Q: What chemical problem does this site pose for a binder?

A: The target, a BRO family protein from Endozoicomonas, presents a strand with backbone groups available for hydrogen bonding, beside a helix and tail that mix greasy and positively charged side chains. A binder has to suit both surfaces. All structures and binding effects here are computed, not measured.

Q: The target sequence is: MTVFVNVENPAYGTFRLAVMSLQTGEVYYEAKPIIKALGYPDAEKVFEQLCSSGIHLQVNDEYISVIPDSDVRRLVSHSSESDARHFSQWLLKDARRSALNQMRKLNRF

The starting minibinder, our first baseline, is: SNPIADTVDRIEAELSPNARKHFDKMKKDIRKFRDSGAYTLSQLVRFQIKKLNEFKKYADGKVIALVNELIALLKELL

The two are predicted to dock like this:
């Protein structure tokens, strides 16, 4: 199972999460919007340098790179953005919970 | 609370034995679709609405009205 859910942050815009399992709550995060939100200038280079557990997924005709929690935390740790920790807490807690909750509403079937 | 779940519970409470058989098959088909691929949330919602519309032919008027309520709730996720 892989289901893509968009979650909006009022300050930074929309982030796409890939829900991999409702049973384990495993979620991956689309890398490029996060890298840009953390102030990095070159998302492709930063992905290659810092996102060691990243994978590539296809949704319809689009190919995207997604990363687990550990890669998000690594991006935050190297970011000079003053809001990086607060953003990370929202993403890994509130955004993750929102995506799982939206999927659980549909999982009544 | 979860209005989608509440509405499904109301539908299941009103199903005849034959309608229940088809509703249970529909639920299995929805789970199989979700588990077989990579989809957006909107694609899953649209698939569920499609299967619910197909299910109506096995339902009486009261169940059809509840199914239409469920479809309206699902459309709010689009």
């Amino acid at each position: 199972m892989t289901v893509f859910v968009n979650v909006e942050n009022p300050a930074y815009g929309t982030f796409r999460l890939a829900v991999m399992s409702l049973q384990t709550g495993e979620v991956y995060y689309e890398a490029k919007p996060i890298i840009k939100a953390l102030g990095y200038p070159d998302a492709e280079k930063v992905f290659e340098q810092l996102c060691s557990s990243g994978i590539h997924l296809q949704v319809n005709d689009e190919y995207i790179s997604v990363i687990p929690d550990s890669d998000v935390r690594r991006l935050v740790s190297h970011s000079s953005e003053s809001d990086a920790r607060h953003f990370s807490q929202w993403l890994l807690k509130d955004a993750r919970r929102s995506a799982l909750n939206q999927m659980r509403k549909l999982n009544r079937f | 609370s979860n209005p989608i779940a509440d509405t499904v519970d109301r539908i299941e409470a009103e199903l005849s034995p034959n309608a229940r058989k088809h509703f249970d098959k529909m639920k299995k088909d929805i789970r199989k679709f979700r588990d077989s691929g990579a989809y957006t949330l909107s694609q899953l919602v649209r698939f569920q609405i499609k299967k619910l519309n197909e299910f109506k032919k096995y339902a009486d008027g009261k169940v059809i009205a509840l199914v239409n309520e469920l479809i309206a709730l699902l459309k709010e996720l689009l």

Does G37L do anything to binding at all?

A: Yes, it greatly weakens predicted binding. Binder loop residue Gly37 makes a backbone hydrogen bond with target Thr2, and with leucine the binder cannot be placed reliably. The loop may need a shape that glycine adopts more easily.

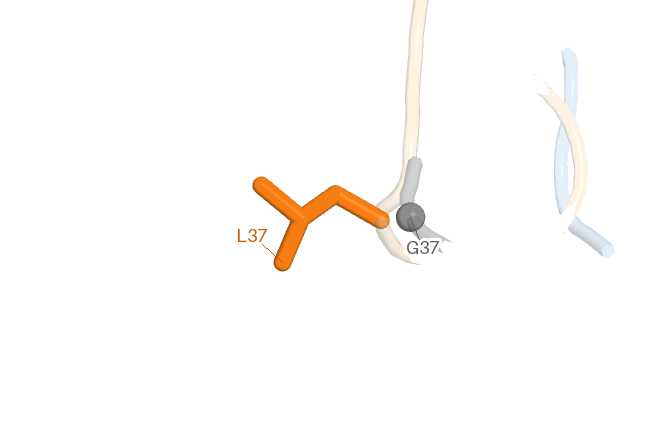
G37L is shown with the old residue gray and the new orange; target residues, blue in these close-ups, are too distant to appear. These views use one predicted model apiece and draw its polar contacts as dashes; the text goes by what most predictions agree on, which may be fewer bonds.

Q: Compared with the baseline, has the E12L variant improved binding?

A: No, predicted binding is on a par. Glu12, in the binder's first helix, gives up its salt bridge to target Arg108, and leucine finds no lasting partner. The bridge seems dispensable, perhaps because binder Asp9 also pairs with that arginine.

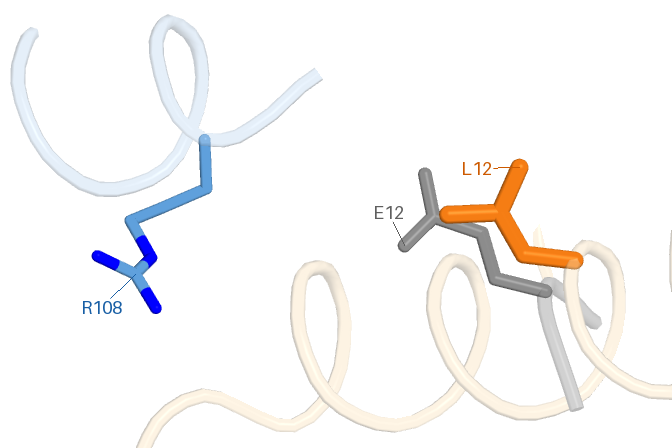
E12L is shown with target Arg108.

Q: Does L52M make this binder stickier?

A: No, it is modelled as about equally sticky. Either side chain reaches from the binder's third helix to target Phe109, so flexible, similarly sized methionine appears an adequate substitute.

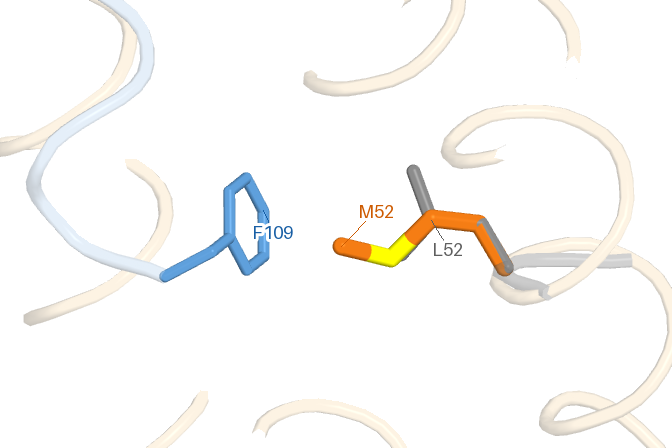
L52M is shown with target Phe109.

Q: Would D35H/L41N strengthen the grip?

A: No, the predicted grip is far weaker, with no dependable bound arrangement. Binder Asp35 only grazes target Met1, whereas Leu41, in the third helix, nestles against target Val5, Gln102 and Leu106. Polar asparagine in that largely greasy spot is the likelier culprit, though the mutations are not separated.

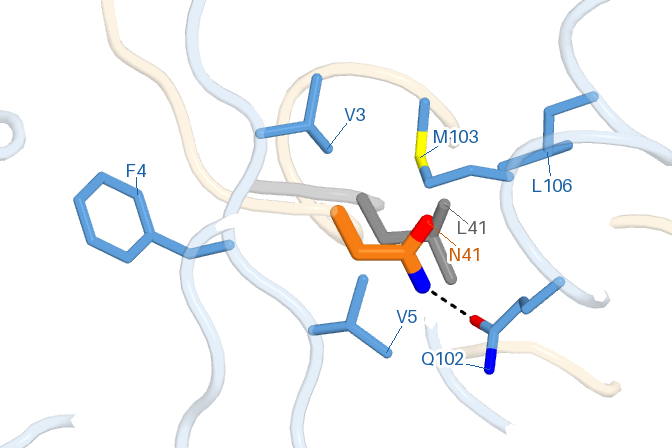
L41N is shown with target Val5, Gln102, Leu106 and their neighbours.

Q: Does K27R/L74A bring about stronger binding than the baseline's?

A: No, computed binding roughly matches it. In the binder's second helix, Arg27 still touches target Phe109 and hydrogen-bonds to its backbone, but binder Arg31 loses that same bond. Arg27 also approaches the like charge of target Arg108, so gains and costs may cancel. Binder Ala74 drops a marginal contact with target Leu106.

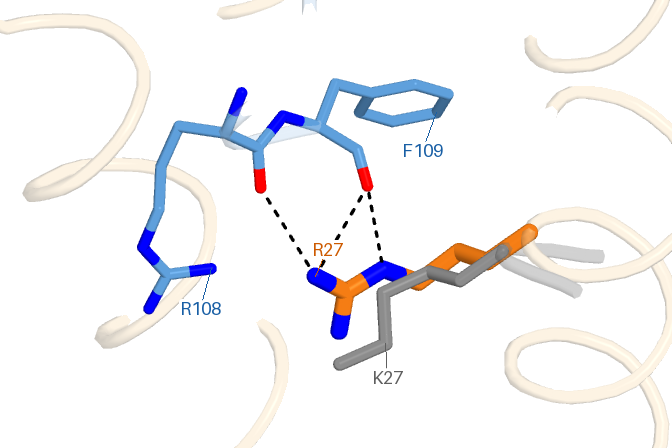
K27R is shown with target Arg108 and Phe109.

Q: How does L41V/Q48D change binding?

A: It erodes predicted binding. Binder Val41 keeps the backbone bond to target Phe4 but no longer reaches Gln102. Binder Asp48 meets target Phe109 as glutamine does, now setting a charge against the ring. Either the shorter reach or the charge could be responsible.

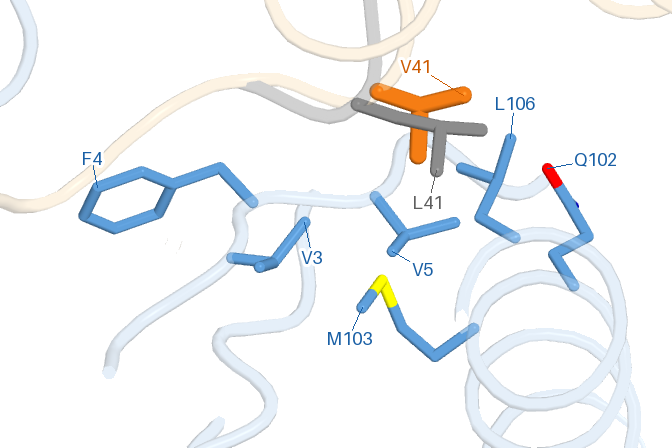
L41V is shown with target Phe4, Val5, Gln102 and their neighbours.

Q: Does A38P affect binding at all?

A: Yes, it strengthens predicted binding, and this variant replaces the starting design as the baseline. In the binder's loop, alanine touches target Thr2, while proline also reaches Phe4. Some contacts disappear, including binder Gly37's bond to target Thr2. Proline's rigid ring may compensate by holding the loop ready for the strand.

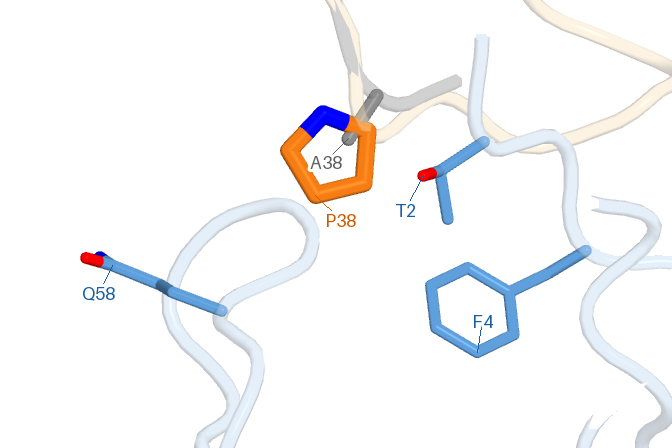
A38P is shown with target Thr2, Phe4 and Gln58.

Q: Against this baseline, does V8G/Q48L improve binding?

A: No, predicted binding declines. Binder Val8 lies against target Arg108 and Phe109, while glycine offers only a backbone bond to Arg108 and may loosen the first helix. Binder Leu48 merely brushes target Leu106 and Phe109. Both mutations could leave the target's tail less well enclosed.

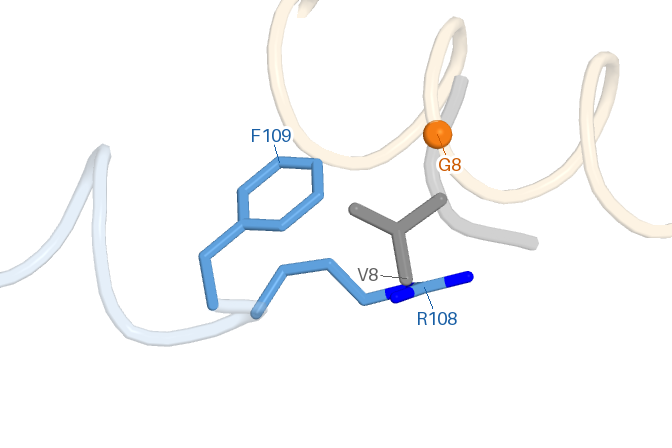
V8G is shown with target Arg108 and Phe109.

Q: Does V45A make the binder stickier?

A: No, it is predicted to be less sticky. Both residues, in the third helix, only skim target Leu106, so direct contact explains little. Binder Leu52, Leu70 and Leu74 all lose touch with target Phe109, suggesting that valine supports the surrounding pocket.

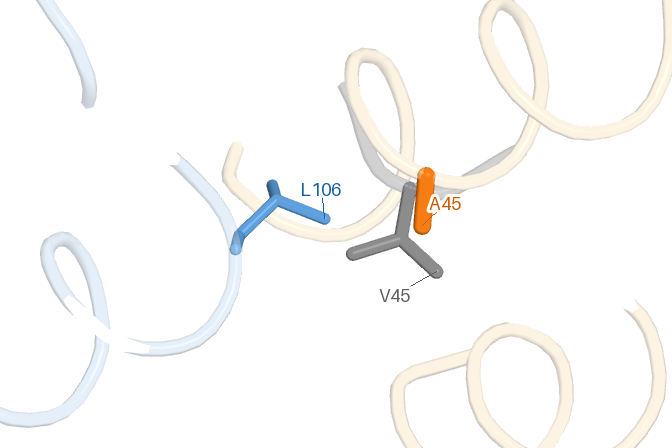
V45A is shown with target Leu106.

Q: Would L41F/L70I tighten the grip?

A: No, modelled binding stays roughly where it is. Binder Phe41 keeps its contacts with target Phe4 and Val5 and adds Gln102, Met103 and Leu106. Ile70, in the binder's fourth helix, touches target Phe109 as leucine does. The broader contact brings the pair no net gain.

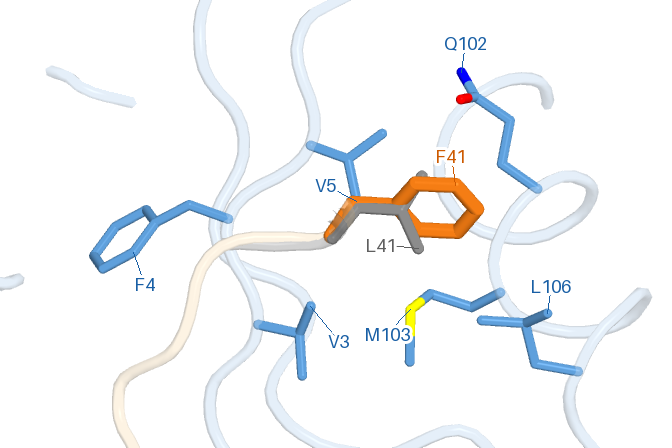
L41F is shown with target Val5, Gln102, Met103, Leu106 and their neighbours.

Q: Does L44F/Q48K bring about stronger binding?

A: No, predicted binding weakens. In the binder's third helix, Phe44 retains contact with target Met103 and Leu106, while Lys48 adds hydrogen bonds to the backbone of target Leu106 and Phe109. Burying lysine's charge may cost more than those bonds return, or phenylalanine may crowd the site.

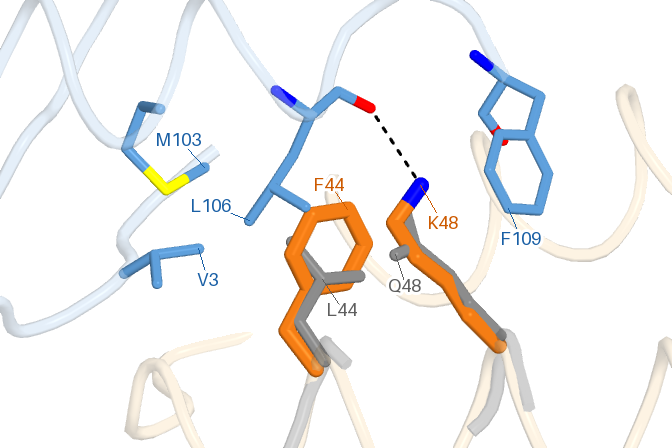
L44F/Q48K is shown with target Val3, Met103, Leu106 and Phe109.

Q: Briefly, how does Q43Y change binding?

A: It sharply erodes predicted binding. Gln43, in the binder's third helix, hydrogen-bonds to target Asn60, whereas tyrosine makes no stable contact. Nonpolar contacts gained elsewhere do not rescue it, which suggests that this polar pairing matters.

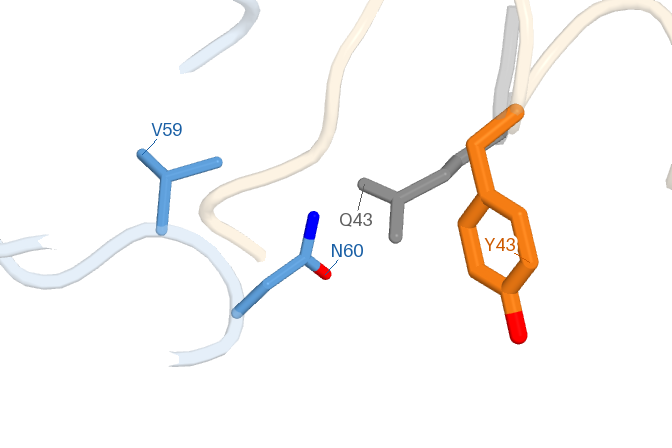
Q43Y is shown with target Val59 and Asn60.

Q: Does L70I alone do anything to binding?

A: Yes, it weakens computed binding. Binder Ile70 still meets target Phe109, but binder Leu74 no longer does, so branching nearer the backbone may disturb the pocket. By inference, Phe41 offsets this cost in L41F/L70I.

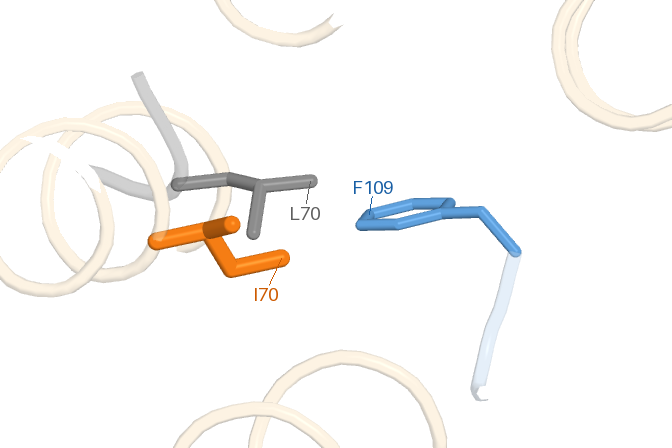
L70I is shown with target Phe109.

Q: Compared with the baseline, does Y39I/Q48H improve binding?

A: Yes, predicted binding improves, and both mutations join A38P in the baseline. Binder loop residue Ile39 preserves the backbone bonds to target Thr2 and Phe4 and adds contact with Val3, plausibly helped by isoleucine's preference for strands. Binder His48 rests against target Leu106 as well as Phe109, and can sit there uncharged. Neither mutation can be credited alone.

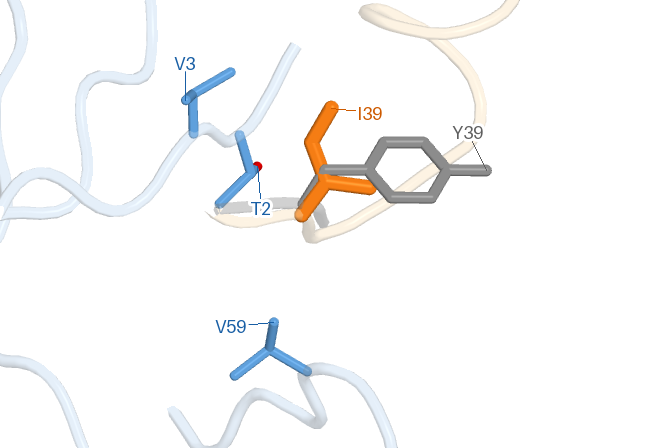
Y39I is shown with target Thr2, Val3 and Val59.

Q: Does R34L/L77M make it stickier?

A: No, it is predicted to be about equally sticky. Leu34, in the binder's second helix, touches target Met1 as arginine does. Met77, in its fourth helix, keeps target Leu106 and adds Lys105, without evident benefit.

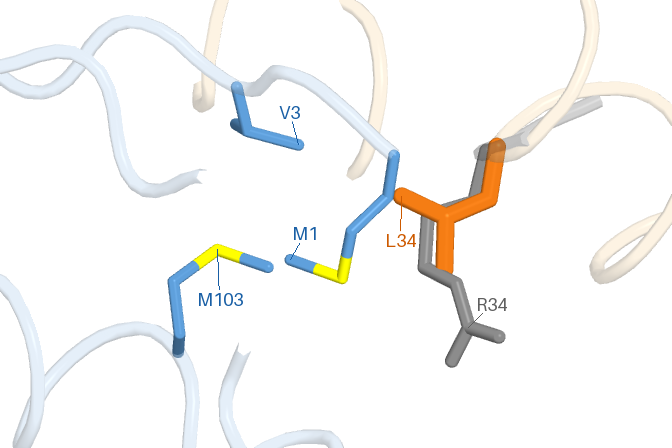
R34L is shown with target Met1, Val3 and Met103.

Q: Would Q43L/L44K strengthen the grip?

A: No, the expected grip is far weaker, and no convincing complex emerges. Leucine cannot make binder Gln43's side-chain bond to target Asn60, and lysine brings charge where binder Leu44 meets target Val3, Met103 and Leu106. Either mismatch could be damaging.

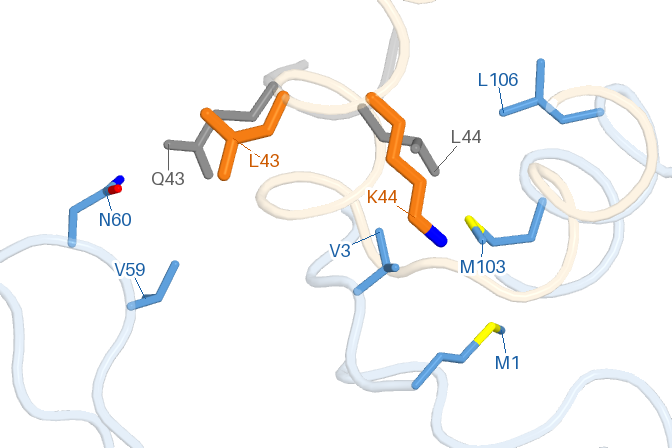
Q43L/L44K is overlaid on the baseline's pose, with target Val3, Asn60, Met103, Leu106 and their neighbours.

Q: Does L52Y give stronger binding than the baseline?

A: No, modelled binding weakens. Unlike leucine, binder Tyr52 hardly meets target Phe109, and binder Val8 and Met26 lose that ring too. Since methionine is tolerated here, tyrosine is probably too bulky or polar.

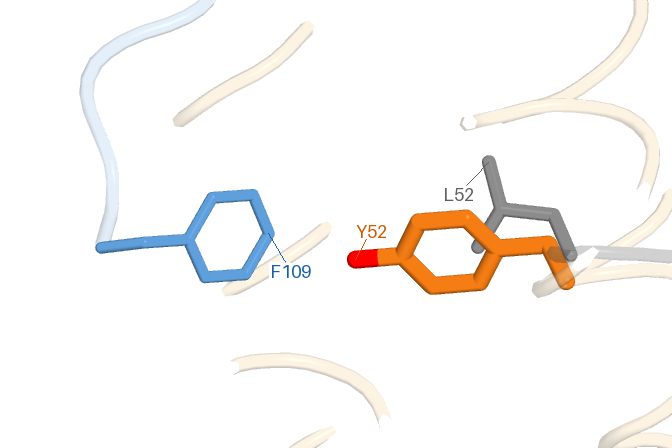
L52Y is shown with target Phe109.

Q: How does L77M alone change binding?

A: It leaves predicted binding about as is. Binder Met77 again adds target Lys105 to its Leu106 contact, while binder Leu41 loses target Gln102. The similar result for R34L/L77M implies that R34L is also roughly neutral.

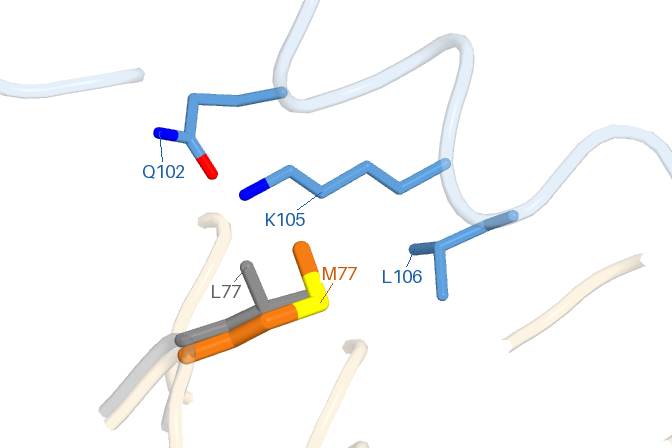
L77M is shown with target Gln102, Lys105 and Leu106.

Q: Which design comes out best overall?

A: The variant carrying A38P/Y39I/Q48H, which is predicted to bind far better than the start and has a confidently modelled interface. Its sequence is: SNPIADTVDRIEAELSPNARKHFDKMKKDIRKFRDSGPITLSQLVRFHIKKLNEFKKYADGKVIALVNELIALLKELL

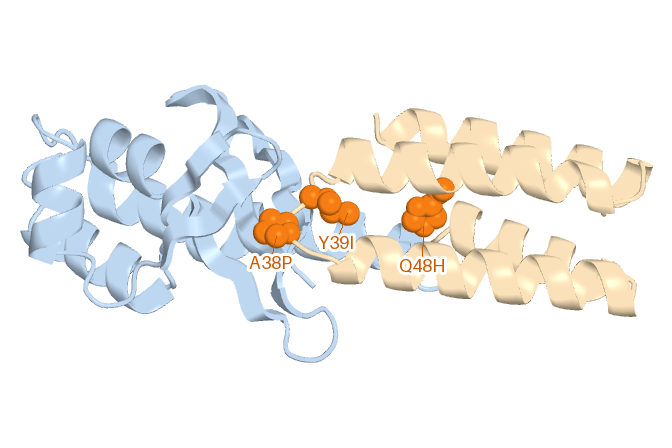
The final complex shows the target pale blue, the binder pale orange and the A38P/Y39I/Q48H side chains as orange spheres.

Q: What does this target want from a binder?

A: Along the target's strand, the predictions favor backbone pairing with Thr2 and Phe4 through binder positions 39 and 41, in a segment with Gly37, rigid Pro38 and a sizeable nonpolar residue at 41. They also favor binder Gln43 as a hydrogen-bond partner for target Asn60, and binder Leu44 against target Val3, Met103 and Leu106.

Around target Phe109, they favor a snug, mostly nonpolar pocket that includes binder Val8, Leu70 and leucine or methionine at 52, apparently supported by Val45. Binder His48 beside that ring is favored in combination with Ile39.

They argue against enlarging binder position 37, shrinking 45, isoleucine at 70 on its own, and tyrosine at 43 or 52. Less certainly, because the evidence comes from paired mutations, they discourage glycine at 8, a polar residue at 41 and charge at 44 or 48.